# Designing a minibinder for a DUF192 domain-containing protein

The target is a DUF192 domain-containing protein from a Candidatus Woesearchaeota archaeon.

Target sequence: MIFNKRTGKILSQKEKFCYGLFSQLKGLMFSKRKNLVFIFDRERNVSLHNWFVFFPIDVLFLDKEKRIIEIKIGLRPFEFYFAKKKAKYLVELGEQKSGLCQIGDILKW

Starting binder: GAVPDDDDDDDEETEEEREERLLEFVADLAAKYAAAFAKLGGGEELKEAYKEAAELLKKFEDSPAAKKALEQVEKILQ

Predicted structure:
């Protein structure tokens, strides 16, 4: 369960955690709408793709304190996105509830 | 999906070059999934998704990885 510390609202009831490079590259490829959390080994520059994902997603970029530092709303199928800030965690919201948070919010799970 | 980049290797890389490099990773993974999907007897509903992917992959015809992925996708669509 992922929730916003500021508001107490739930962003995700069920999510999958992706620790390895393979699961992170795969992301939501060939999947139904669901939410993923990517755990990197340190703060990293991140390149995103939505190839073989057939619905738009929202993406949250988090620093090591789980603070939202960058948001991409509505990454479309077959698009790329290159993060502007380094992230320790990345949240792919297949369920697109980014409206429940904003830059600077701290997430908990 | 996402790829964490090394800190220093992107200084000279254009956005177009970054897209091509990322597409190479994605196309290789997609080829592996297409081969596995064909082995498991994939359904008609997934064929529509693969048709859309094939049309987009044709836009990258100069990429060896995209060309390889397109061959696998077209094999599934037959």
């Amino acid at each position: 369960m992922i929730f916003n510390k500021r508001t107490g609202k739930i962003l995700s009831q069920k999510e999958k955690f992706c620790y390895g490079l393979f699961s992170q590259l795969k992301g939501l490829m060939f999947s139904k709408r669901k939410n993923l959390v990517f755990i990197f080994d340190r703060e990293r520059n991140v390149s995103l793709h939505n190839w073989f994902v057939f619905f738009p997603i929202d993406v949250l970029f988090l620093d090591k304190e789980k603070r939202i530092i960058e948001i991409k709303i509505g990454l479309r199928p077959f698009e790329f996105y290159f993060a502007k800030k380094k992230a320790k965690y990345l949240v792919e919201l297949g369920e697109q509830k980014s409206g429940l948070c904003q830059i600077g919010d701290i997430l908990k799970w | 999906g996402a790829v964490p980049d090394d800190d220093d290797d992107d200084d000279e890389e254009t956005e177009e070059e970054r897209e091509e490099r990322l597409l190479e990773f994605v196309a290789d993974l997609a080829a592996k999934y297409a081969a596995a999907f064909a082995k498991l007897g994939g359904g008609e509903e997934l064929k529509e998704a693969y048709k859309e992917a094939a049309e987009l992959l044709k836009k990258f015809e100069d990429s060896p990885a995209a060309k390889k992925a397109l061959e696998q996708v077209e094999k599934i669509l037959q």

Every structure and binding effect here is a computed estimate, not a measurement.

## Step 1: D5H and V26Y

Should I expect D5H and V26Y to boost binding?

No, a decline is predicted, and the starting design remains the running best. Binder Asp5 pairs its backbone with target Asn45, while Val26, in the first helix, nestles among target Met29, His49, Trp51 and Phe52. The variant cannot be placed reliably. Tyrosine may be too bulky for that hollow, but His5 could share the blame.

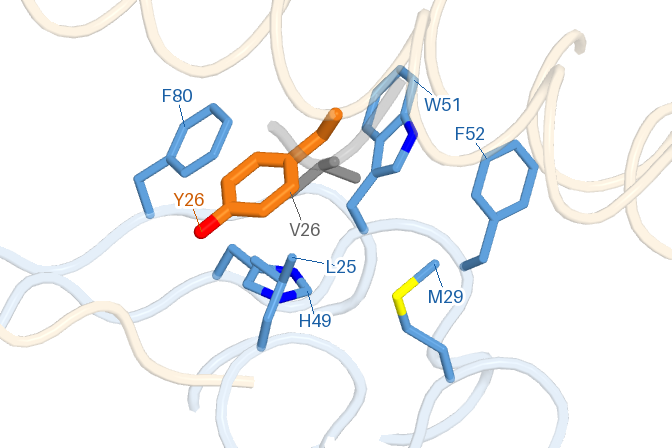
V26Y beside target Met29, His49, Trp51 and Phe52, with the old side chain gray, the new one orange and target residues blue. The close-ups each come from a single predicted structure, whose polar contacts are dashed; the description keeps to bonds found in a majority of the models.

## Step 2: G1W, E19Y and L23Y

Do G1W, E19Y and L23Y improve predicted binding, or are they a liability?

They are a liability and are dropped. Gly1 begins the binder's short strand, hydrogen-bonding through its backbone to target His49 and Glu92. Binder Glu19 lies against target Phe80 and Phe82, and Leu23 against target Trp51. With three large rings added, the binder's position becomes uncertain, perhaps through crowding.

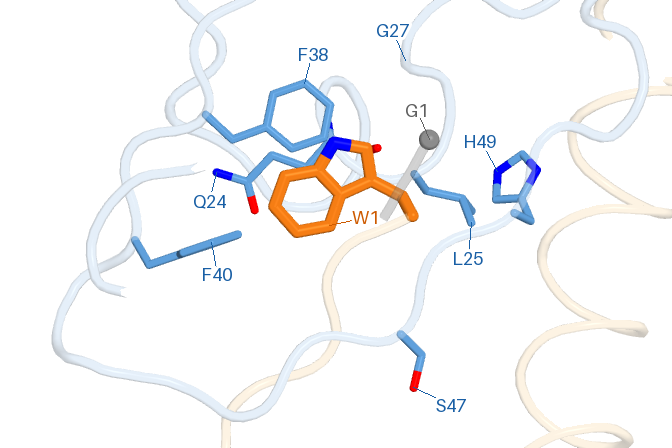
G1W laid onto the earlier design's pose, near target Gln24, Leu25, Ser47 and His49.

## Step 3: F25P and A49G

Could you let me know whether F25P and A49G tend to improve or spoil binding?

They are predicted to improve it, and both enter the running best. Binder Pro25 touches target Leu25, as phenylalanine did. In the second helix, Ala49 rested on target Phe54, whereas Gly49 only grazes Phe54 and Phe78. Binder Arg18 also loses its hydrogen bond to target Ser47. These contacts do not explain the gain, and both new residues usually destabilize helices.

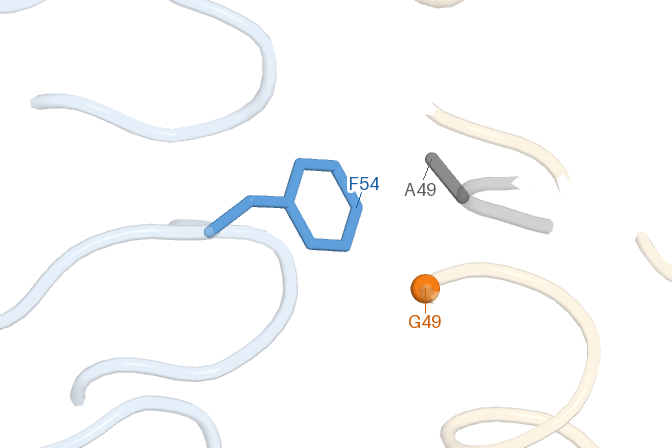
A49G beside target Phe54.

## Step 4: D7A and L22Y

How does binding shift, if at all, with D7A and L22Y?

It is predicted to shift downward, so neither is kept. Asp7, in a binder loop, has no lasting target contact, but Leu22 fits against target Ser47, His49 and Phe80. No dependable arrangement emerges for the variant. Tyr22 is the likelier culprit, since it puts a rigid ring at an interface position.

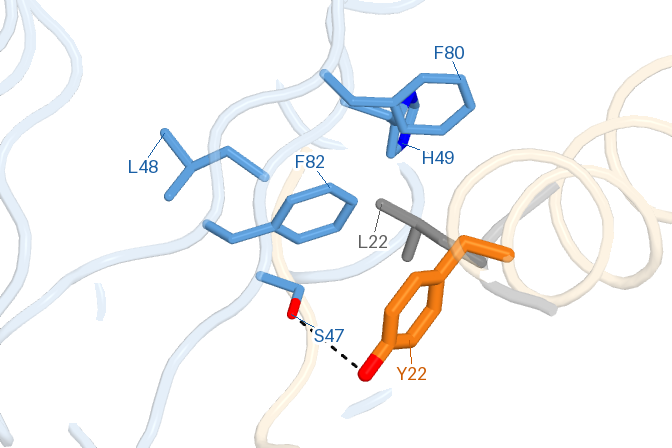
L22Y near target Ser47, His49 and Phe80.

## Step 5: E15Q and L22Y

Should I expect E15Q with L22Y to boost binding?

No, expect a decline; the running best stands. Binder Glu15 leans on target Phe82, and glutamine keeps its shape while removing its charge. Even with this mild partner, the Tyr22 variant has no clear placement, which adds to the suspicion that the space beside target His49 and Phe80 suits leucine better.

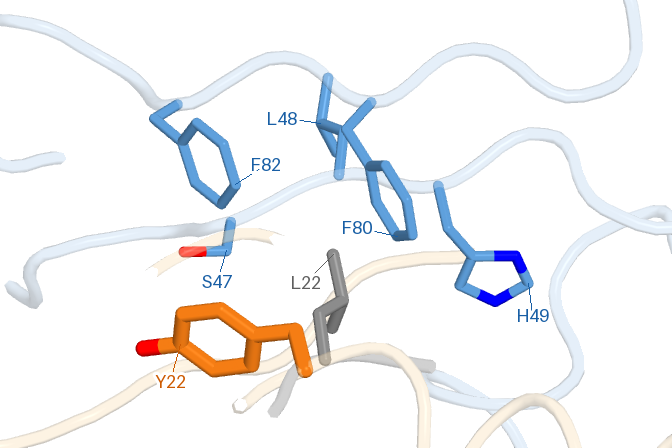
L22Y with target Ser47, His49, Phe80 and Phe82.

## Step 6: G1M, R18E and P25K

Do G1M, R18E and P25K improve predicted binding, or are they a liability?

They are a large liability and are discarded. Methionine adds a side chain at the binder's hydrogen-bonded tip, R18E reverses a charge beside target Phe82, and lysine brings a charge next to greasy target Leu25. Any of these could be why the binder no longer settles convincingly, though both variants that enlarge Gly1 have now lost.

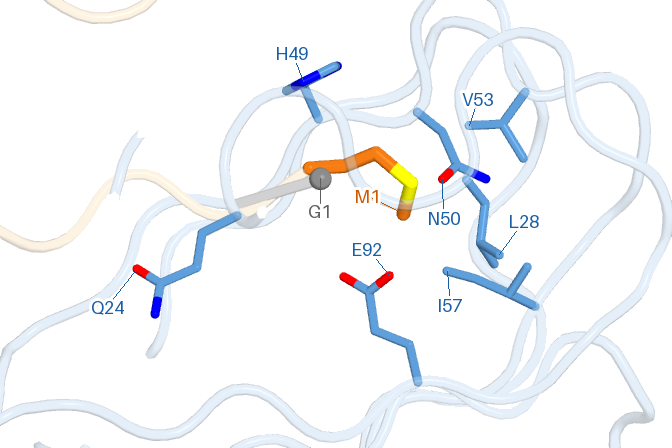
G1M near target Gln24, His49 and Glu92.

## Step 7: L29Y and A38L

Would you say L29Y and A38L tend to improve or spoil binding?

They are predicted to spoil it badly, and neither is retained. Binder Leu29 is surrounded by target Phe22, Leu25, Lys26 and Met29, while Ala38 makes no regular target contact. The variant's placement is unreliable. Tyrosine may overfill a hydrophobic recess, or Leu38 may disturb the binder's own fold.

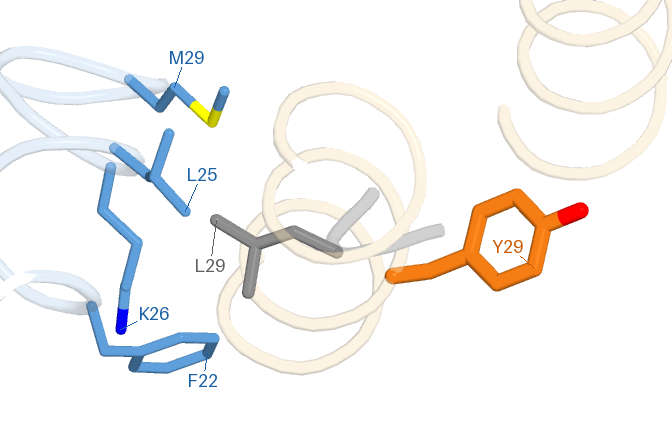
L29Y among target Phe22, Leu25, Lys26 and Met29.

## Step 8: L22Y and E52F

Can you tell me how binding shifts with L22Y and E52F?

The prediction shifts far downward, leaving the running best unchanged. Binder Glu52 lies against target Phe78, where a phenylalanine might seem able to stack, but no trustworthy complex results. Tyr22 has now lost with three different partners, making it the common suspect, although it is never tested alone.

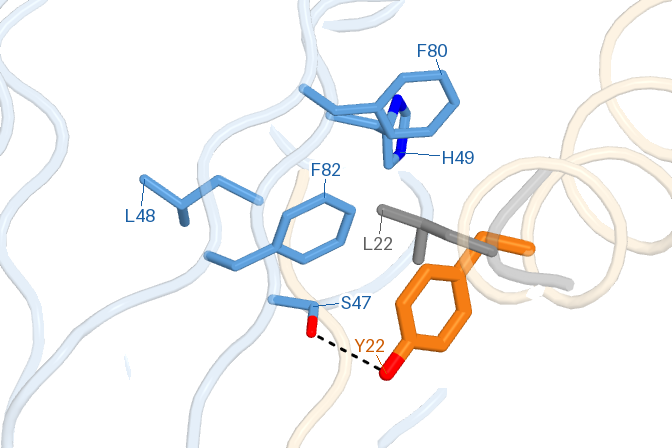
L22Y beside target Ser47, Leu48, His49 and Phe80.

## Step 9: P4V and F37L

Should I expect P4V and F37L to boost binding?

No, expect about the same, so they are not adopted. In the binder strand, Val4 keeps proline's contacts with target Phe40 and Arg44 but misses Leu21. Binder Leu37 gives up phenylalanine's contact with target Phe30. Meanwhile, binder Tyr33 reaches target Lys26 and Phe30, Arg18 regains its bond to target Ser47, and Leu22 leaves target His49. Gains and losses may simply cancel.

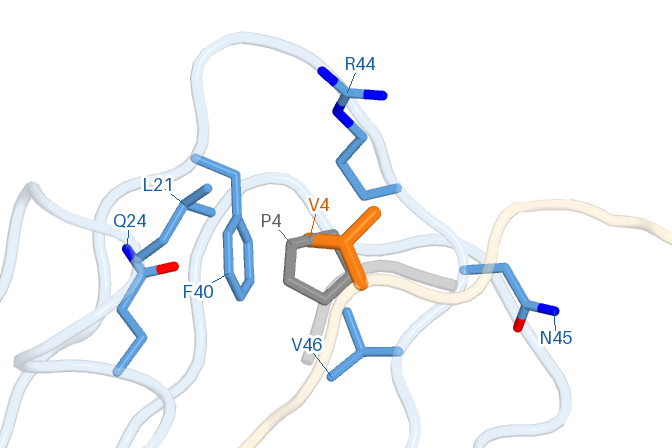
P4V near target Leu21, Phe40 and Arg44.

## Step 10: E19A, V26L and E45R

Do E19A, V26L and E45R improve predicted binding, or are they a liability?

They improve it, and all three are carried forward. Binder Leu26 keeps target His49 and Trp51, trading Met29 for Leu25 and Phe80. Its flexible chain may fit where the tyrosine of step 1 might not. Ala19 removes a charge from an aromatic patch, holding target Phe80 but releasing Phe82. Arg45 reaches target Phe54, which glutamate did not steadily touch.

Elsewhere, binder Asp7 gains a salt bridge to target Arg42 while Asp6 loses one to target Arg44. No single replacement can be credited.

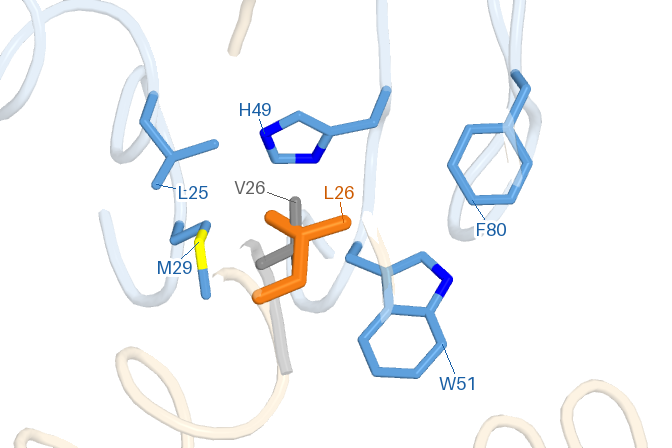
V26L among target Leu25, Met29, His49, Trp51 and Phe80.

## Step 11: L23I and L56I

Please let me know whether L23I and L56I tend to improve or spoil binding.

The prediction is that they improve it, and both join the running best. Binder Ile23 loses leucine's steady contact with target Trp51. Ile56, in the second helix, keeps Trp51 and exchanges target Phe80 for Phe78. Branching closer to the backbone may suit these rings, but the contacts offer no clear explanation.

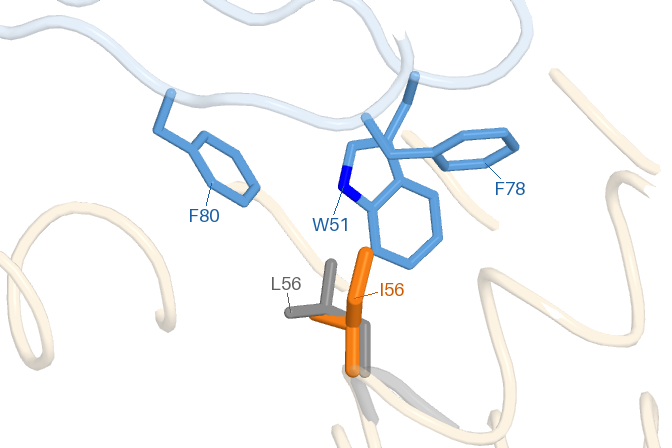
L56I beside target Trp51, Phe78 and Phe80.

## Step 12: D5E, E52K and Q72E

Which way does binding shift, if at all, with D5E, E52K and Q72E?

It is predicted to shift upward, and all three stay. Binder Glu5 keeps aspartate's hydrogen bonds to target Arg44, Asn45 and Ser47. Lys52 rests on target Phe78 as glutamate did, and position 72, in the third helix, stays off the interface. A positive charge can suit an aromatic face, but the unchanged contacts leave the cause open.

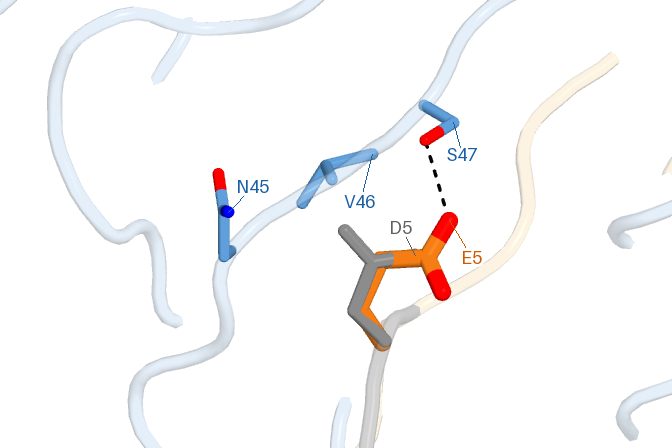
D5E next to target Asn45, Val46 and Ser47.

## Step 13: L46E and E48A

Should I expect L46E and E48A to boost binding?

Yes, a boost is predicted, and this becomes the running best. Binder Glu46 keeps leucine's contact with target Phe30 but loses Phe52, while position 48 has no steady target partner before or after. Farther away, binder Arg18 swaps target Ser47 for hydrogen bonds to the backbone of Val46 and Ala83, and binder Ile23 meets target Trp51. The benefit may therefore be indirect, through how the helices sit.

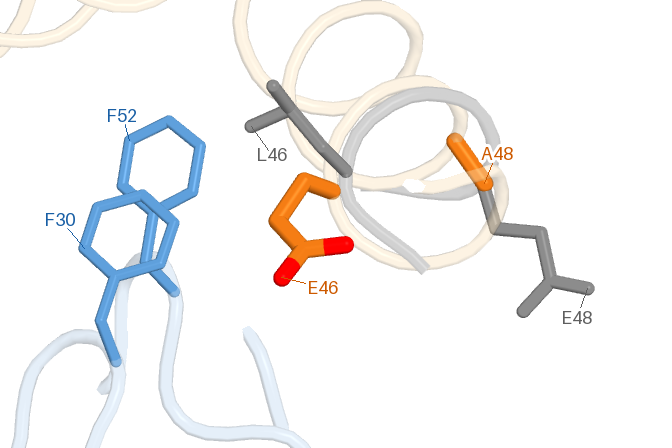
L46E and E48A, with target Phe30 and Phe52.

## Step 14: P25D and L57N

Do P25D and L57N improve predicted binding, or are they a liability?

They are a serious liability and are set aside. Binder Asp25 loses proline's contact with target Leu25, and Asn57 touches target Phe30 instead of Trp51. The binder shifts, and its Ala2 and Glu5 lose backbone hydrogen bonds to target Leu25 and Arg44, respectively. Polar side chains probably serve poorly at these two hydrophobic contacts.

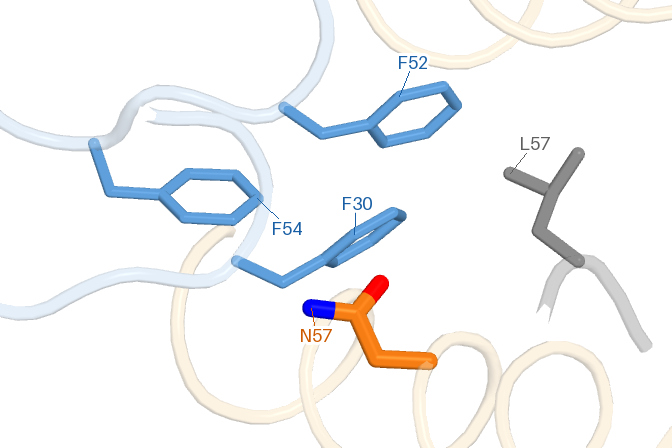
L57N near target Phe30, Phe52 and Phe54, with the old binder laid onto the new pose.

## Step 15: Y50F and L57W

Could you tell me whether Y50F and L57W tend to improve or spoil binding?

They are expected to spoil it greatly, so the running best holds. Binder Phe50 touches target Phe30 and Phe52 just as tyrosine did, and Trp57 adds target Phe52 to leucine's contact with Trp51. However, binder Arg18 trades its bonds to the target backbone for Ser47, and Ala30 leaves target Trp51. The larger ring may displace the helices, or the missing hydroxyl may matter.

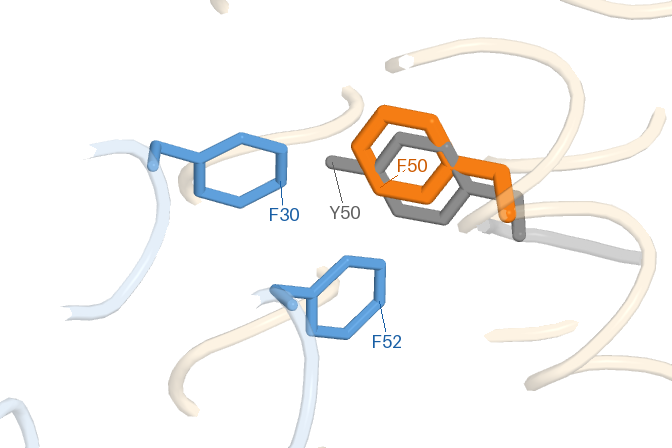
Y50F beside target Phe30 and Phe52.

## Step 16: A30V and G43S

How does binding shift, if at all, with A30V and G43S?

It shifts upward in the prediction, and both are kept. Binder Val30 touches target Trp51 and Phe52, where alanine reached only Trp51. Loop position 43 remains without a steady target contact. Binder Leu26 moves from target Phe80 to Met29, and Tyr50 releases target Phe30. Valine plausibly fills a small gap between the rings, though Ser43 may contribute.

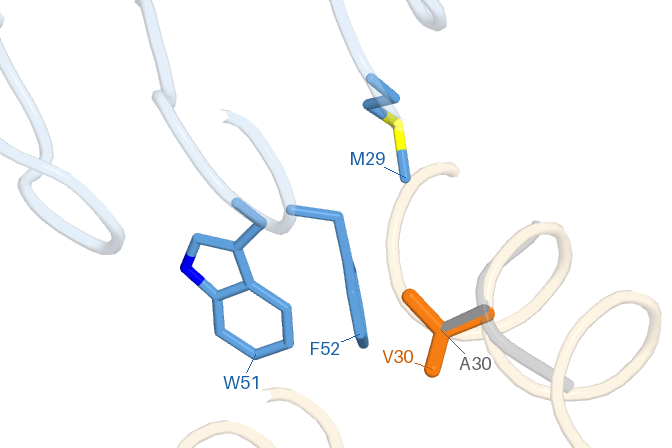
A30V beside target Met29, Trp51 and Phe52.

## The best design

The step 16 design is the overall best, with a confidently modelled interface and far better predicted binding than the start. It carries D5E, E19A, L23I, F25P, V26L, A30V, G43S, E45R, L46E, E48A, A49G, E52K, L56I and Q72E.

Final binder: GAVPEDDDDDDEETEEERAERLIEPLADLVAKYAAAFAKLGGSEREKAGYKKAAEILKKFEDSPAAKKALEEVEKILQ

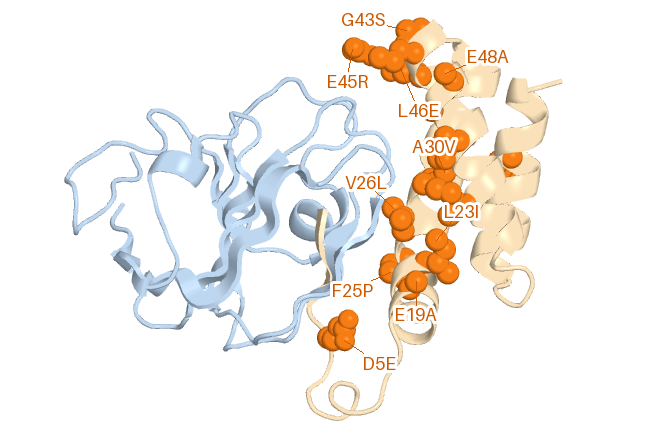
The final complex, with the target pale blue, the binder pale orange and side chains that differ from the start as orange spheres.

## What does this target want from a binder?

The predictions favor a short strand, binder Gly1 to Pro4, whose backbone pairs with target Gln24, Leu25, Ser47 and His49, with glycine kept at its tip. In the following acidic loop, Glu5 bonds to target Asn45 and its neighbors, while Asp6, Asp7 and Asp10 form salt bridges among target Arg42, Arg44 and Lys86. Binder Arg18 supplies hydrogen bonds to the backbone of target Val46 and Ala83.

On the helices, the predictions favor moderate aliphatic side chains: leucine at 22, 26, 29 and 57, isoleucine at 23 and 56, and valine at 30. These cover target Leu25, Met29, Trp51, Phe52 and Phe80. Binder Tyr33 and Tyr50 add contacts with target Phe30 and Phe52, while Arg45 and Lys52 lie against target Phe54 and Phe78.

The predictions disfavor tyrosine at 22 most consistently. Variants with new large rings at 1, 19, 23, 26, 29, 52 or 57, charges at 25, or asparagine at 57 also fare worse. Since replacements always come in groups, each single-position preference remains an inference.